# Building a minibinder interface on the amidase AmpD

How can a small helical protein grip a surface made mostly of loops, where aromatic rings and prolines sit among acidic side chains and exposed backbone? It must cover the nonpolar parts without stranding polar groups that give up their water. That is the problem at this site on AmpD, a 1,6-anhydro-N-acetylmuramyl-L-alanine amidase from Betaproteobacteria.

Target sequence: MKPDSQGWLSGVRRVESPNRDGRPPHTPINLLVIHNISLPPNEYGGDAIKRFFTNTLDHSAHPYYEQLRNVRVSSHFLIQRDGQIVQFVPCNKRAWHAGVSNWQGHSRCNDFSIGIELEGSDFESYTERQYGALVRLVRRLKRRYPIVDIVGHSDIAPDRKTDPGPFFNWGCFSERQK

Starting binder, 64 residues: MDRLRKFLFRYLRQHRGENQIPAILEVMEALVKNGAAKNYSAALEFILEILEEIIEEDNRRRRQ

Predicted starting complex, target first:
């Protein structure tokens, strides 16, 4: 699992998203943002997240999906419940994951961050395979990019977002990075 | 435990009134399921402590 010159990792499933653009020039990639996502809400498995991030979601397949019809978002990575890693956006490009955000006085966190979605929800713990995959992924990204902070979506958008939620074990994740 | 308490304080405060009972039941289930409480009785005690903190905070704001 190794980034190429554009920031596509080898050894992960690639599902290219059109929901991406260029990062501003001279902008170091120094922030990692951890999110959660489940589609339908609190349900896991299937292809809905991959379809959502690639604008191919069938909005008639579930009542919740109608509100997503005109939403264009992506992340760099998704870690499924079984620990499989999917990459949608090369790390040197901007994914659309942060929304209105601020970190340490810097707005537009999409510009300087990598987004990692954990398949999950706020009231549920993440799996051991997800923690293992996340640790491996973050270790490899830190070798290539000058990551200085790893935060939750709730840290960069605290009045708007709650993910990865209170059952993401920050202590366990931090210990395994050492 | 600080992150969990802060999250639940905010969540339960936002779900007062007619949504309160469903929110309490949801939180009780989550606390037991995720091992943060050993049983539903312990989960309820934890929730009641947070609800008391919400009431105390509201009282402090009225005095200010």
């Amino acid at each position: 699992m190794k980034p190429d010159s554009q920031g596509w990792l080898s050894g992960v499933r690639r599902v290219e998203s059109p929901n991406r653009d260029g990062r501003p020039p001279h902008t170091p990639i120094n922030l990692l943002v951890i999110h959660n996502i489940s589609l339908p809400p609190n349900e896991y498995g299937g292809d809905a997240i991959k379809r959502f991030f690639t604008n191919t979601l069938d909005h008639s397949a579930h009542p919740y999906y109608e509100q997503l019809r005109n939403v264009r978002v992506s992340s760099h990575f998704l870690i499924q419940r079984d620990g499989q890693i999917v990459q949608f956006v090369p790390c040197n490009k901007r994914a659309w994951h942060a929304g209105v955000s601020n970190w340490q006085g810097h707005s537009r966190c999409n510009d300087f961050s990598i987004g990692i979605e954990l398949e999950g929800s706020d009231f549920e713990s993440y799996t051991e395979r997800q923690y293992g995959a996340l640790v491996r992924l973050v270790r490899r990204l830190k070798r290539r990019y000058p990551i200085v902070d790893i935060v939750g979506h709730s840290d960069i958008a605290p009045d708007r977002k709650t993910d990865p939620g209170p059952f993401f074990n920050w202590g366990c994740f931090s210990e395994r990075q050492k | 435990m600080d992150r969990l308490r802060k999250f639940l304080f905010r969540y339960l405060r936002q779900h007062r009134g007619e949504n309160q009972i469903p929110a309490i039941l949801e939180v009780m289930e989550a606390l037991v399921k995720n091992g943060a409480a050993k049983n539903y009785s312990a989960a309820l005690e934890f929730i009641l402590e947070i609800l008391e903190e919400i009431i105390e905070e509201d009282n402090r704001r009225r005095r200010q």

All structures and outcomes here are computed predictions, untested by experiment.

At the start, binder helix 1 lays Arg3 against target Trp170, Leu4 against target Pro166 and Phe167, and Phe7 among target Asp122, Phe123, Thr162 and Pro166. Binder Tyr11 and helix 2 also meet target Phe123. Every substitution is made in the binder, on the current lead, initially the starting sequence.

## The two helices around target Phe123

Design 1, p.Phe7Leu + p.Arg10Lys + p.Tyr11Pro, registers a large drop in predicted affinity. No reliable pose emerges. Binder Phe7 and Tyr11 both offered rings to target Phe123, while binder Arg10 hydrogen-bonded to the backbone of target Pro158. Removing both rings and putting proline inside a helix are plausible causes, though inseparable here.

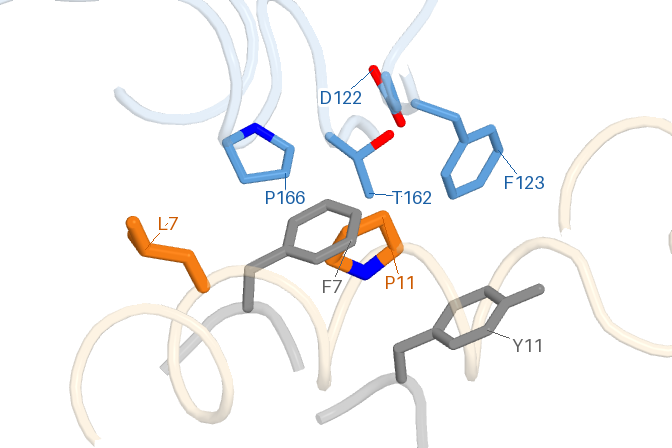
Binder p.Phe7Leu + p.Tyr11Pro near target Asp122, Phe123, Thr162 and Pro166, with old side chains gray, new ones orange and target residues blue. Throughout, dashed lines are the polar contacts of just the one model drawn; some don't hold up in repeat predictions, and the text doesn't count them.

Modeling suggests that design 2, p.Glu26Met + p.Asn34Met + p.Ala36Ile, loses much of its affinity. Its placement is uncertain. Binder Glu26 lay against target Phe123, and Ala36 grazed target Phe167. Binder Asn34 hydrogen-bonded to target Ser125 and the Phe123 backbone, which a methionine side chain is poorly equipped to do.

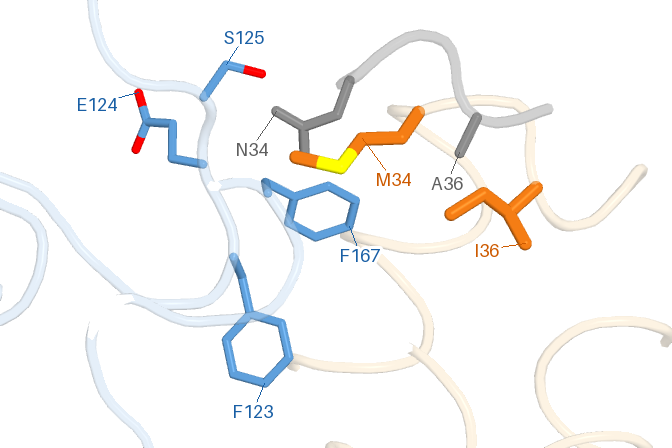
Binder p.Asn34Met + p.Ala36Ile near target Phe123, Glu124, Ser125 and Phe167.

Against the current lead, design 3, p.Tyr11Arg + p.Ala42Glu, loses heavily on predicted affinity. It finds no convincing pose. Binder Ala42, in helix 3, had no steady target contact, so suspicion falls on replacing the ring beside target Phe123, although glutamate might also disturb the fold.

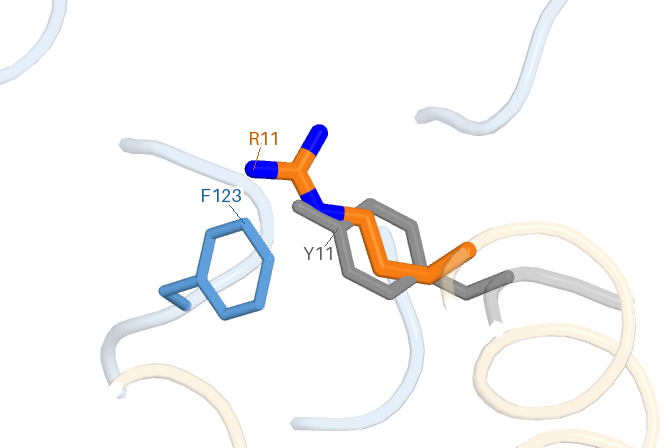
Binder p.Tyr11Arg beside target Phe123.

Relative to the current lead, p.Arg3Glu + p.Phe7Tyr + p.Ala36Val, design 4, greatly weakens the modeled association. The pose is again unresolved. The substitutions reverse the charge beside target Trp170, add a hydroxyl to a well-packed ring and enlarge the residue near target Phe167. Any could be responsible.

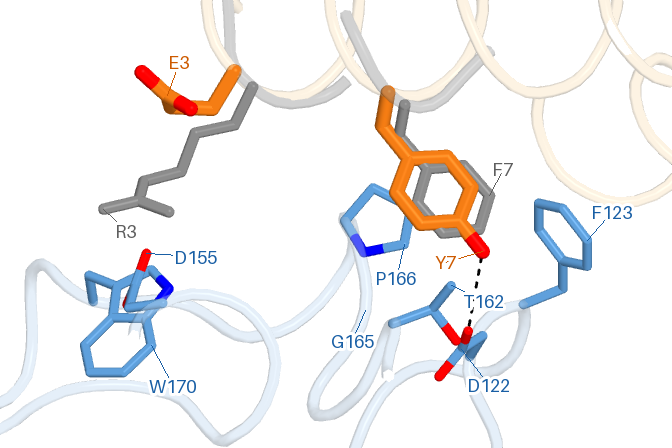
Binder p.Phe7Tyr + p.Arg3Glu near target Asp122, Phe123, Asp155, Pro166 and Trp170.

Design 5, p.Phe7Trp + p.Glu26Arg, registers a rise in predicted affinity. Binder Trp7 keeps the packing partners of phenylalanine and adds a hydrogen bond to target Asp122. An indole suits such a mixed spot, offering a broad nonpolar face and an NH donor. Binder Arg26 rests on target Phe123 as glutamate did, and its charge may better suit the acidic neighborhood.

Elsewhere, binder Arg10 gains contacts with target Thr162 and the Lys161 backbone, and binder Lys33 forms a salt bridge with target Glu124, while binder Val27 leaves target Phe123. The pair shares the credit and is carried forward as the current lead.

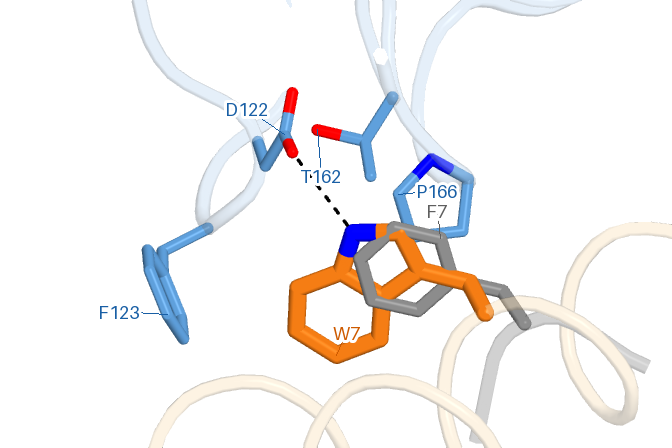
Binder p.Phe7Trp among target Asp122, Phe123, Thr162 and Pro166.

## Helix 1 and the target loop from Pro158 to Thr162

Modeling suggests that design 6, p.Lys6Arg + p.Tyr11Arg + p.Glu18Lys, loses affinity. Binder positions 6 and 18 make no steady target contact before or after. Binder Arg11 still lies against target Phe123, but a flexible, charged chain may cover that ring less well than tyrosine does.

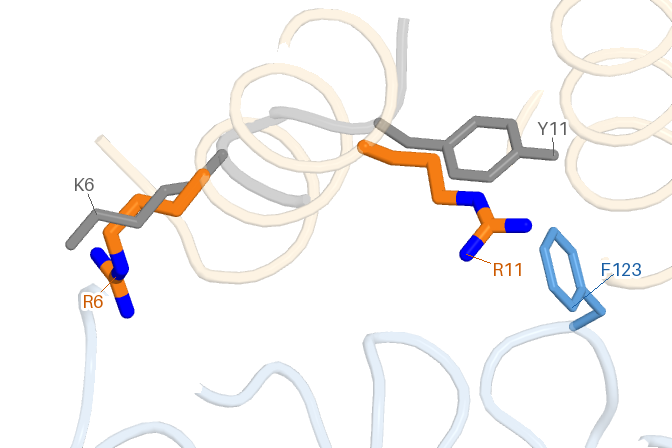
Binder p.Tyr11Arg + p.Lys6Arg, with target Phe123.

Against the current lead, design 7, p.Lys6Arg + p.Pro22Glu, roughly ties on predicted affinity. Neither position engages the target in either version. This makes p.Lys6Arg an unlikely cause of the preceding loss, and the lead stays.

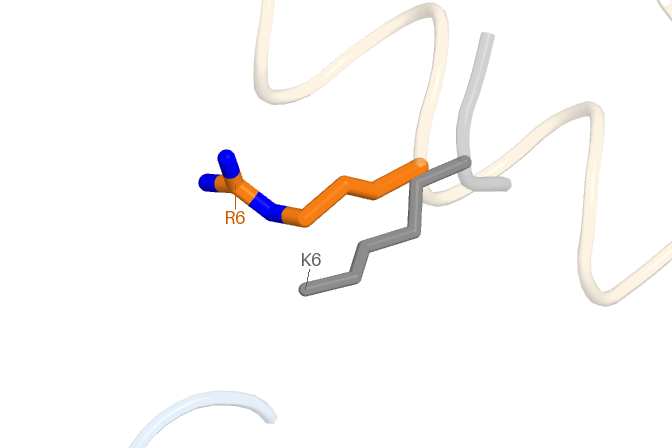
Binder p.Lys6Arg, with no target residue near enough to draw.

Relative to the current lead, p.Arg10Met + p.Tyr11Asp + p.Asn34Asp, design 8, sharply weakens the modeled association. No dependable pose remains. Methionine cannot reproduce the hydrogen bonds from binder Arg10 to the backbone of target Pro158, Asp159 and Lys161. The aspartates replace a ring and an amide donor with negative charges near target Asp122 and Glu124, which may be costly.

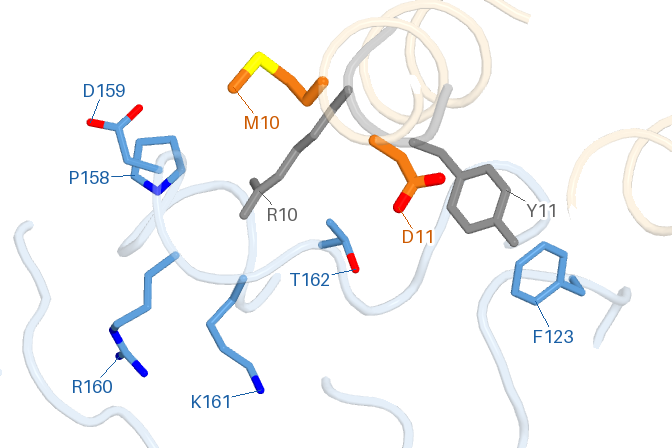
Binder p.Arg10Met + p.Tyr11Asp, overlaid on the earlier design's pose, near target Phe123 and Pro158 through Thr162.

Design 9, p.Leu4Gln + p.Arg10Glu + p.Leu31His, registers a steep fall in predicted affinity. It cannot be placed reliably. Binder Leu4 covered target Pro166 and Phe167, and binder Leu31 brushed the latter. Both become polar, while binder Glu10 brings an acid toward target Asp159. Poorer packing and repulsion could both contribute.

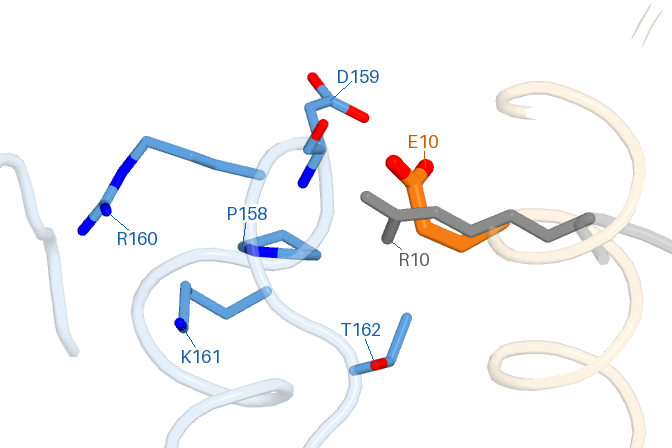
Binder p.Arg10Glu beside target Pro158 through Thr162.

Modeling suggests that design 10, p.Arg10Val + p.Asn19Gly + p.Ile55Glu, gains affinity. Binder Val10 gives up arginine's backbone hydrogen bonds but keeps the packing on target Thr162, and binder Gln14 now bonds to the backbone of target Arg160. Binder Asn34 loses its packing on target Glu124 and its bond to the Ser125 backbone.

Binder positions 19 and 55 have no steady target contact before or after, so any effect from them is presumably indirect. The contacts do not fully explain the gain, but they show that Arg10 is dispensable in this setting. All three substitutions are carried into the new current lead.

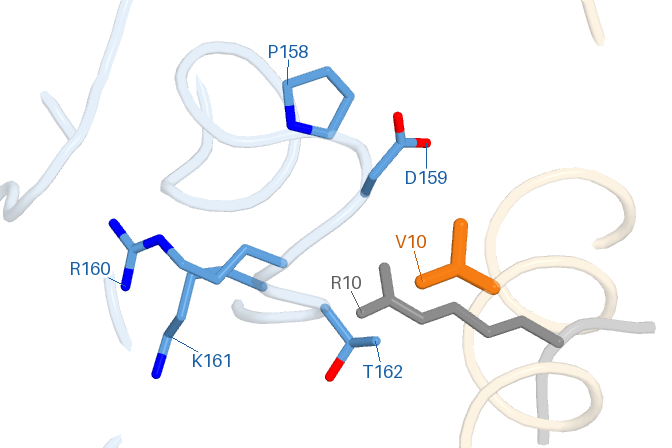
Binder p.Arg10Val beside target Pro158 through Thr162.

## The start of helix 1 and the binder's loops

Against the current lead, design 11, p.Leu4Ile + p.Lys6Arg, about ties on predicted affinity. Isoleucine covers target Pro166 as leucine did, fitting their similar size and hydrophobicity, and binder position 6 still only grazes target Pro158. A hydrogen bond from binder Arg26 to target Asn42 disappears without evident cost.

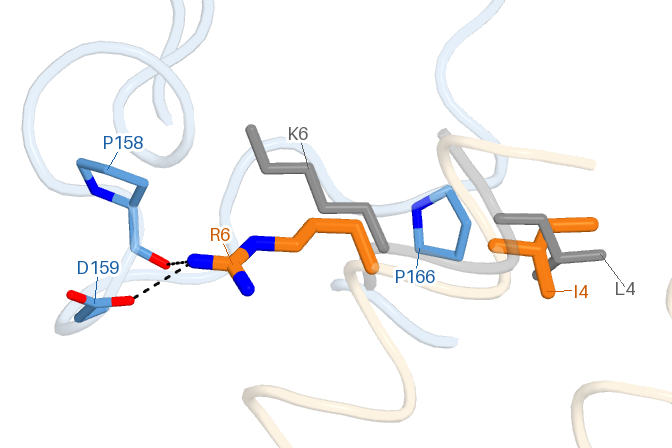
Binder p.Leu4Ile + p.Lys6Arg near target Pro158, Asp159 and Pro166.

Relative to the current lead, p.Lys6Arg + p.Arg16Leu + p.Ile50Val, design 12, leaves the modeled association essentially unaltered. Binder positions 16 and 50 stay off the interface, and position 6 remains marginal. The bond to target Asn42 again vanishes, suggesting that it contributes little.

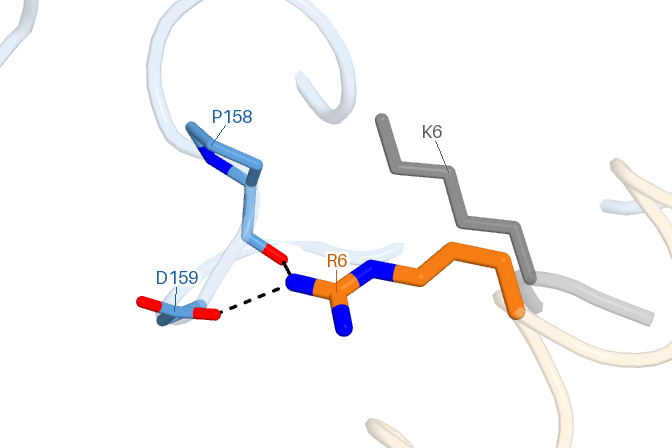
Binder p.Lys6Arg near target Pro158 and Asp159.

Design 13, p.Asp2Arg + p.Leu4Ile + p.Met28Ala, registers about the same predicted affinity. Binder Ile4 again stands in for leucine on target Pro166, while positions 2 and 28 have no steady target partner in either form. None of these tied variants displaces the lead.

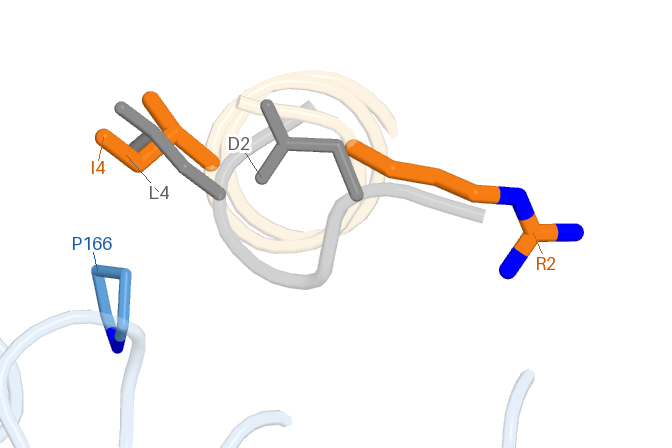
Binder p.Leu4Ile + p.Asp2Arg, with target Pro166.

## Target Asp155, Asp159 and the neighboring rings

Modeling suggests that design 14, p.Arg13Glu + p.Ala36Asn, loses a great deal of affinity. In the lead, binder Arg13 forms a salt bridge with target Asp159, whereas Glu13 makes no steady contact. Binder Asn36 skims target Phe167 just as alanine did. The charge reversal is the likelier cause, though it is not isolated.

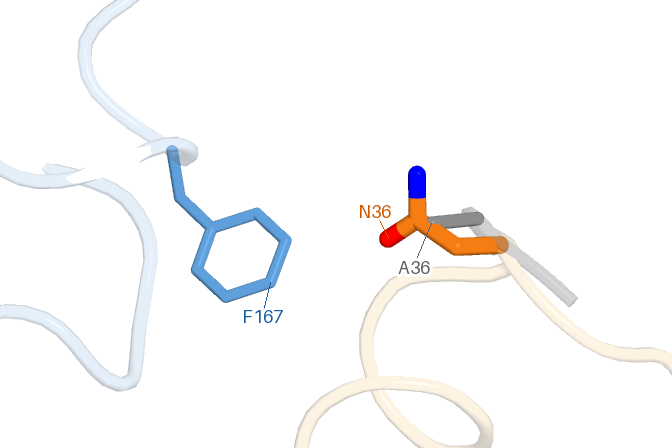
Binder p.Ala36Asn near target Phe167.

Against the current lead, design 15, p.Arg3Ile + p.Arg26Lys + p.Ala30Arg, loses by a wide margin on predicted affinity. No trustworthy pose is found. In the lead, binder Arg3 both rests on target Trp170 and pairs with target Asp155, a double role isoleucine cannot fill. Binder Arg26 and Ala30 lay against target Phe123, and arginine may be too bulky for the alanine's place.

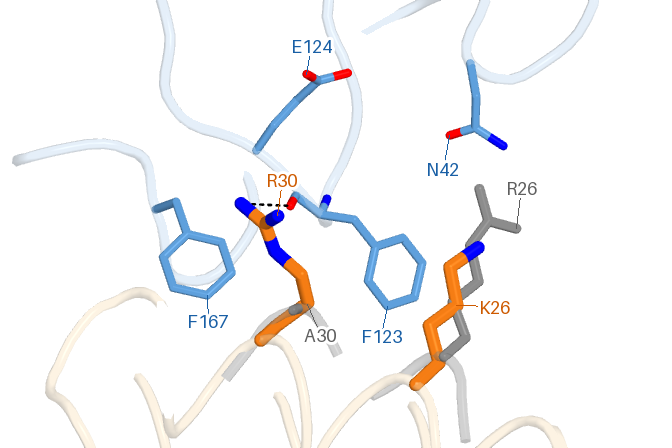
Binder p.Ala30Arg + p.Arg26Lys near target Asn42, Phe123, Glu124 and Phe167.

Relative to the current lead, p.Lys6Arg + p.Tyr11Arg, design 16, weakens the modeled association. Binder Arg6 now packs against target Pro158, bonds to its backbone and forms a salt bridge with target Asp159, while binder Arg11 stays on target Phe123. Because p.Lys6Arg appears in several ties, losing tyrosine probably explains the decline. Additional contacts do not guarantee a better design.

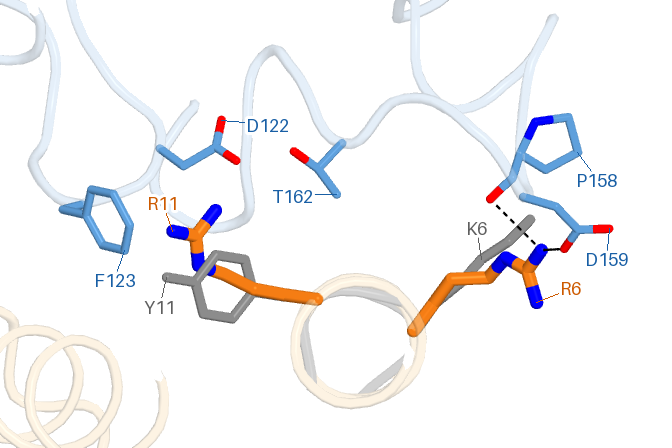
Binder p.Tyr11Arg + p.Lys6Arg near target Asp122, Phe123, Pro158, Asp159 and Thr162.

Design 17, p.Tyr11Phe + p.Arg13Lys + p.Ala30Gly, registers a large decline in predicted affinity. Binder Phe11 preserves the contact with target Phe123, but Lys13 fails to keep the salt bridge to target Asp159, so positive charge alone seems insufficient. Binder Gly30 loses alanine's packing on target Phe123 and may also loosen helix 2.

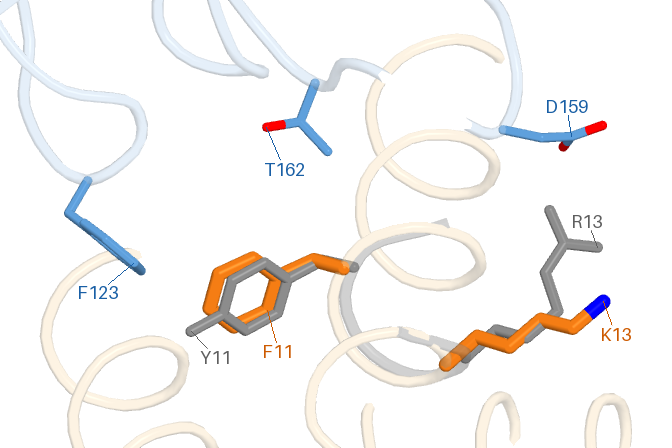
Binder p.Tyr11Phe + p.Arg13Lys near target Phe123, Asp159 and Thr162.

Modeling suggests that design 18, p.Tyr11Trp + p.Arg26Lys + p.Ala36Leu, loses affinity substantially. Binder Trp11 reaches target Thr162 as well as Phe123, and binder Leu36 packs against target Phe167. Binder Lys26 stays on target Phe123 without the bond to Asn42, and binder Asn34 loses its bond to the Phe123 backbone. The added bulk may shift the helices, but the contacts leave the cause unsettled.

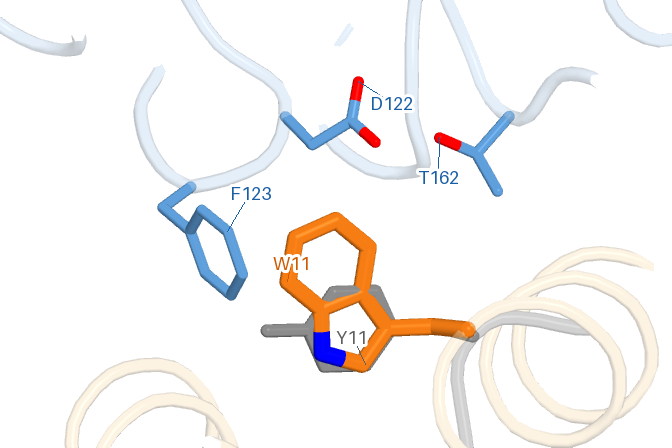
Binder p.Tyr11Trp near target Asp122, Phe123 and Thr162.

## The whole interface

The best overall is design 10, carrying p.Phe7Trp + p.Arg10Val + p.Asn19Gly + p.Glu26Arg + p.Ile55Glu. It is predicted to bind far better than the starting design, with a confidently modeled interface.

Final sequence: MDRLRKWLFVYLRQHRGEGQIPAILRVMEALVKNGAAKNYSAALEFILEILEEIEEEDNRRRRQ

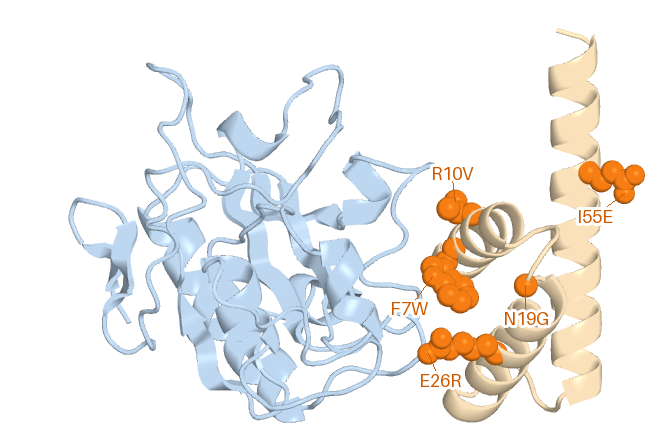
The final complex, with the target pale blue, the binder pale orange and side chains that differ from the start as orange spheres.

The predictions favor surrounding target Phe123 with binder Trp7, Tyr11, Arg26 and a small Ala30. Position 7 suits a large ring that can also donate a hydrogen bond to target Asp122. Leucine or isoleucine at position 4 covers target Pro166, and valine at position 10 suffices against target Thr162.

Around this core, they favor binder arginines at 3 and 13 for target Asp155 and Asp159, with binder amides at 14 and 34 to bond to exposed target backbone. Binder position 6 accepts either lysine or arginine.

They disfavor acids at binder positions 3, 10, 11, 13 and 34, replacing Tyr11 or Ala30, and enlarging Ala36. Each was tried only alongside other substitutions, so these cautions are inferences, with the firmest being to avoid arginine in place of Tyr11.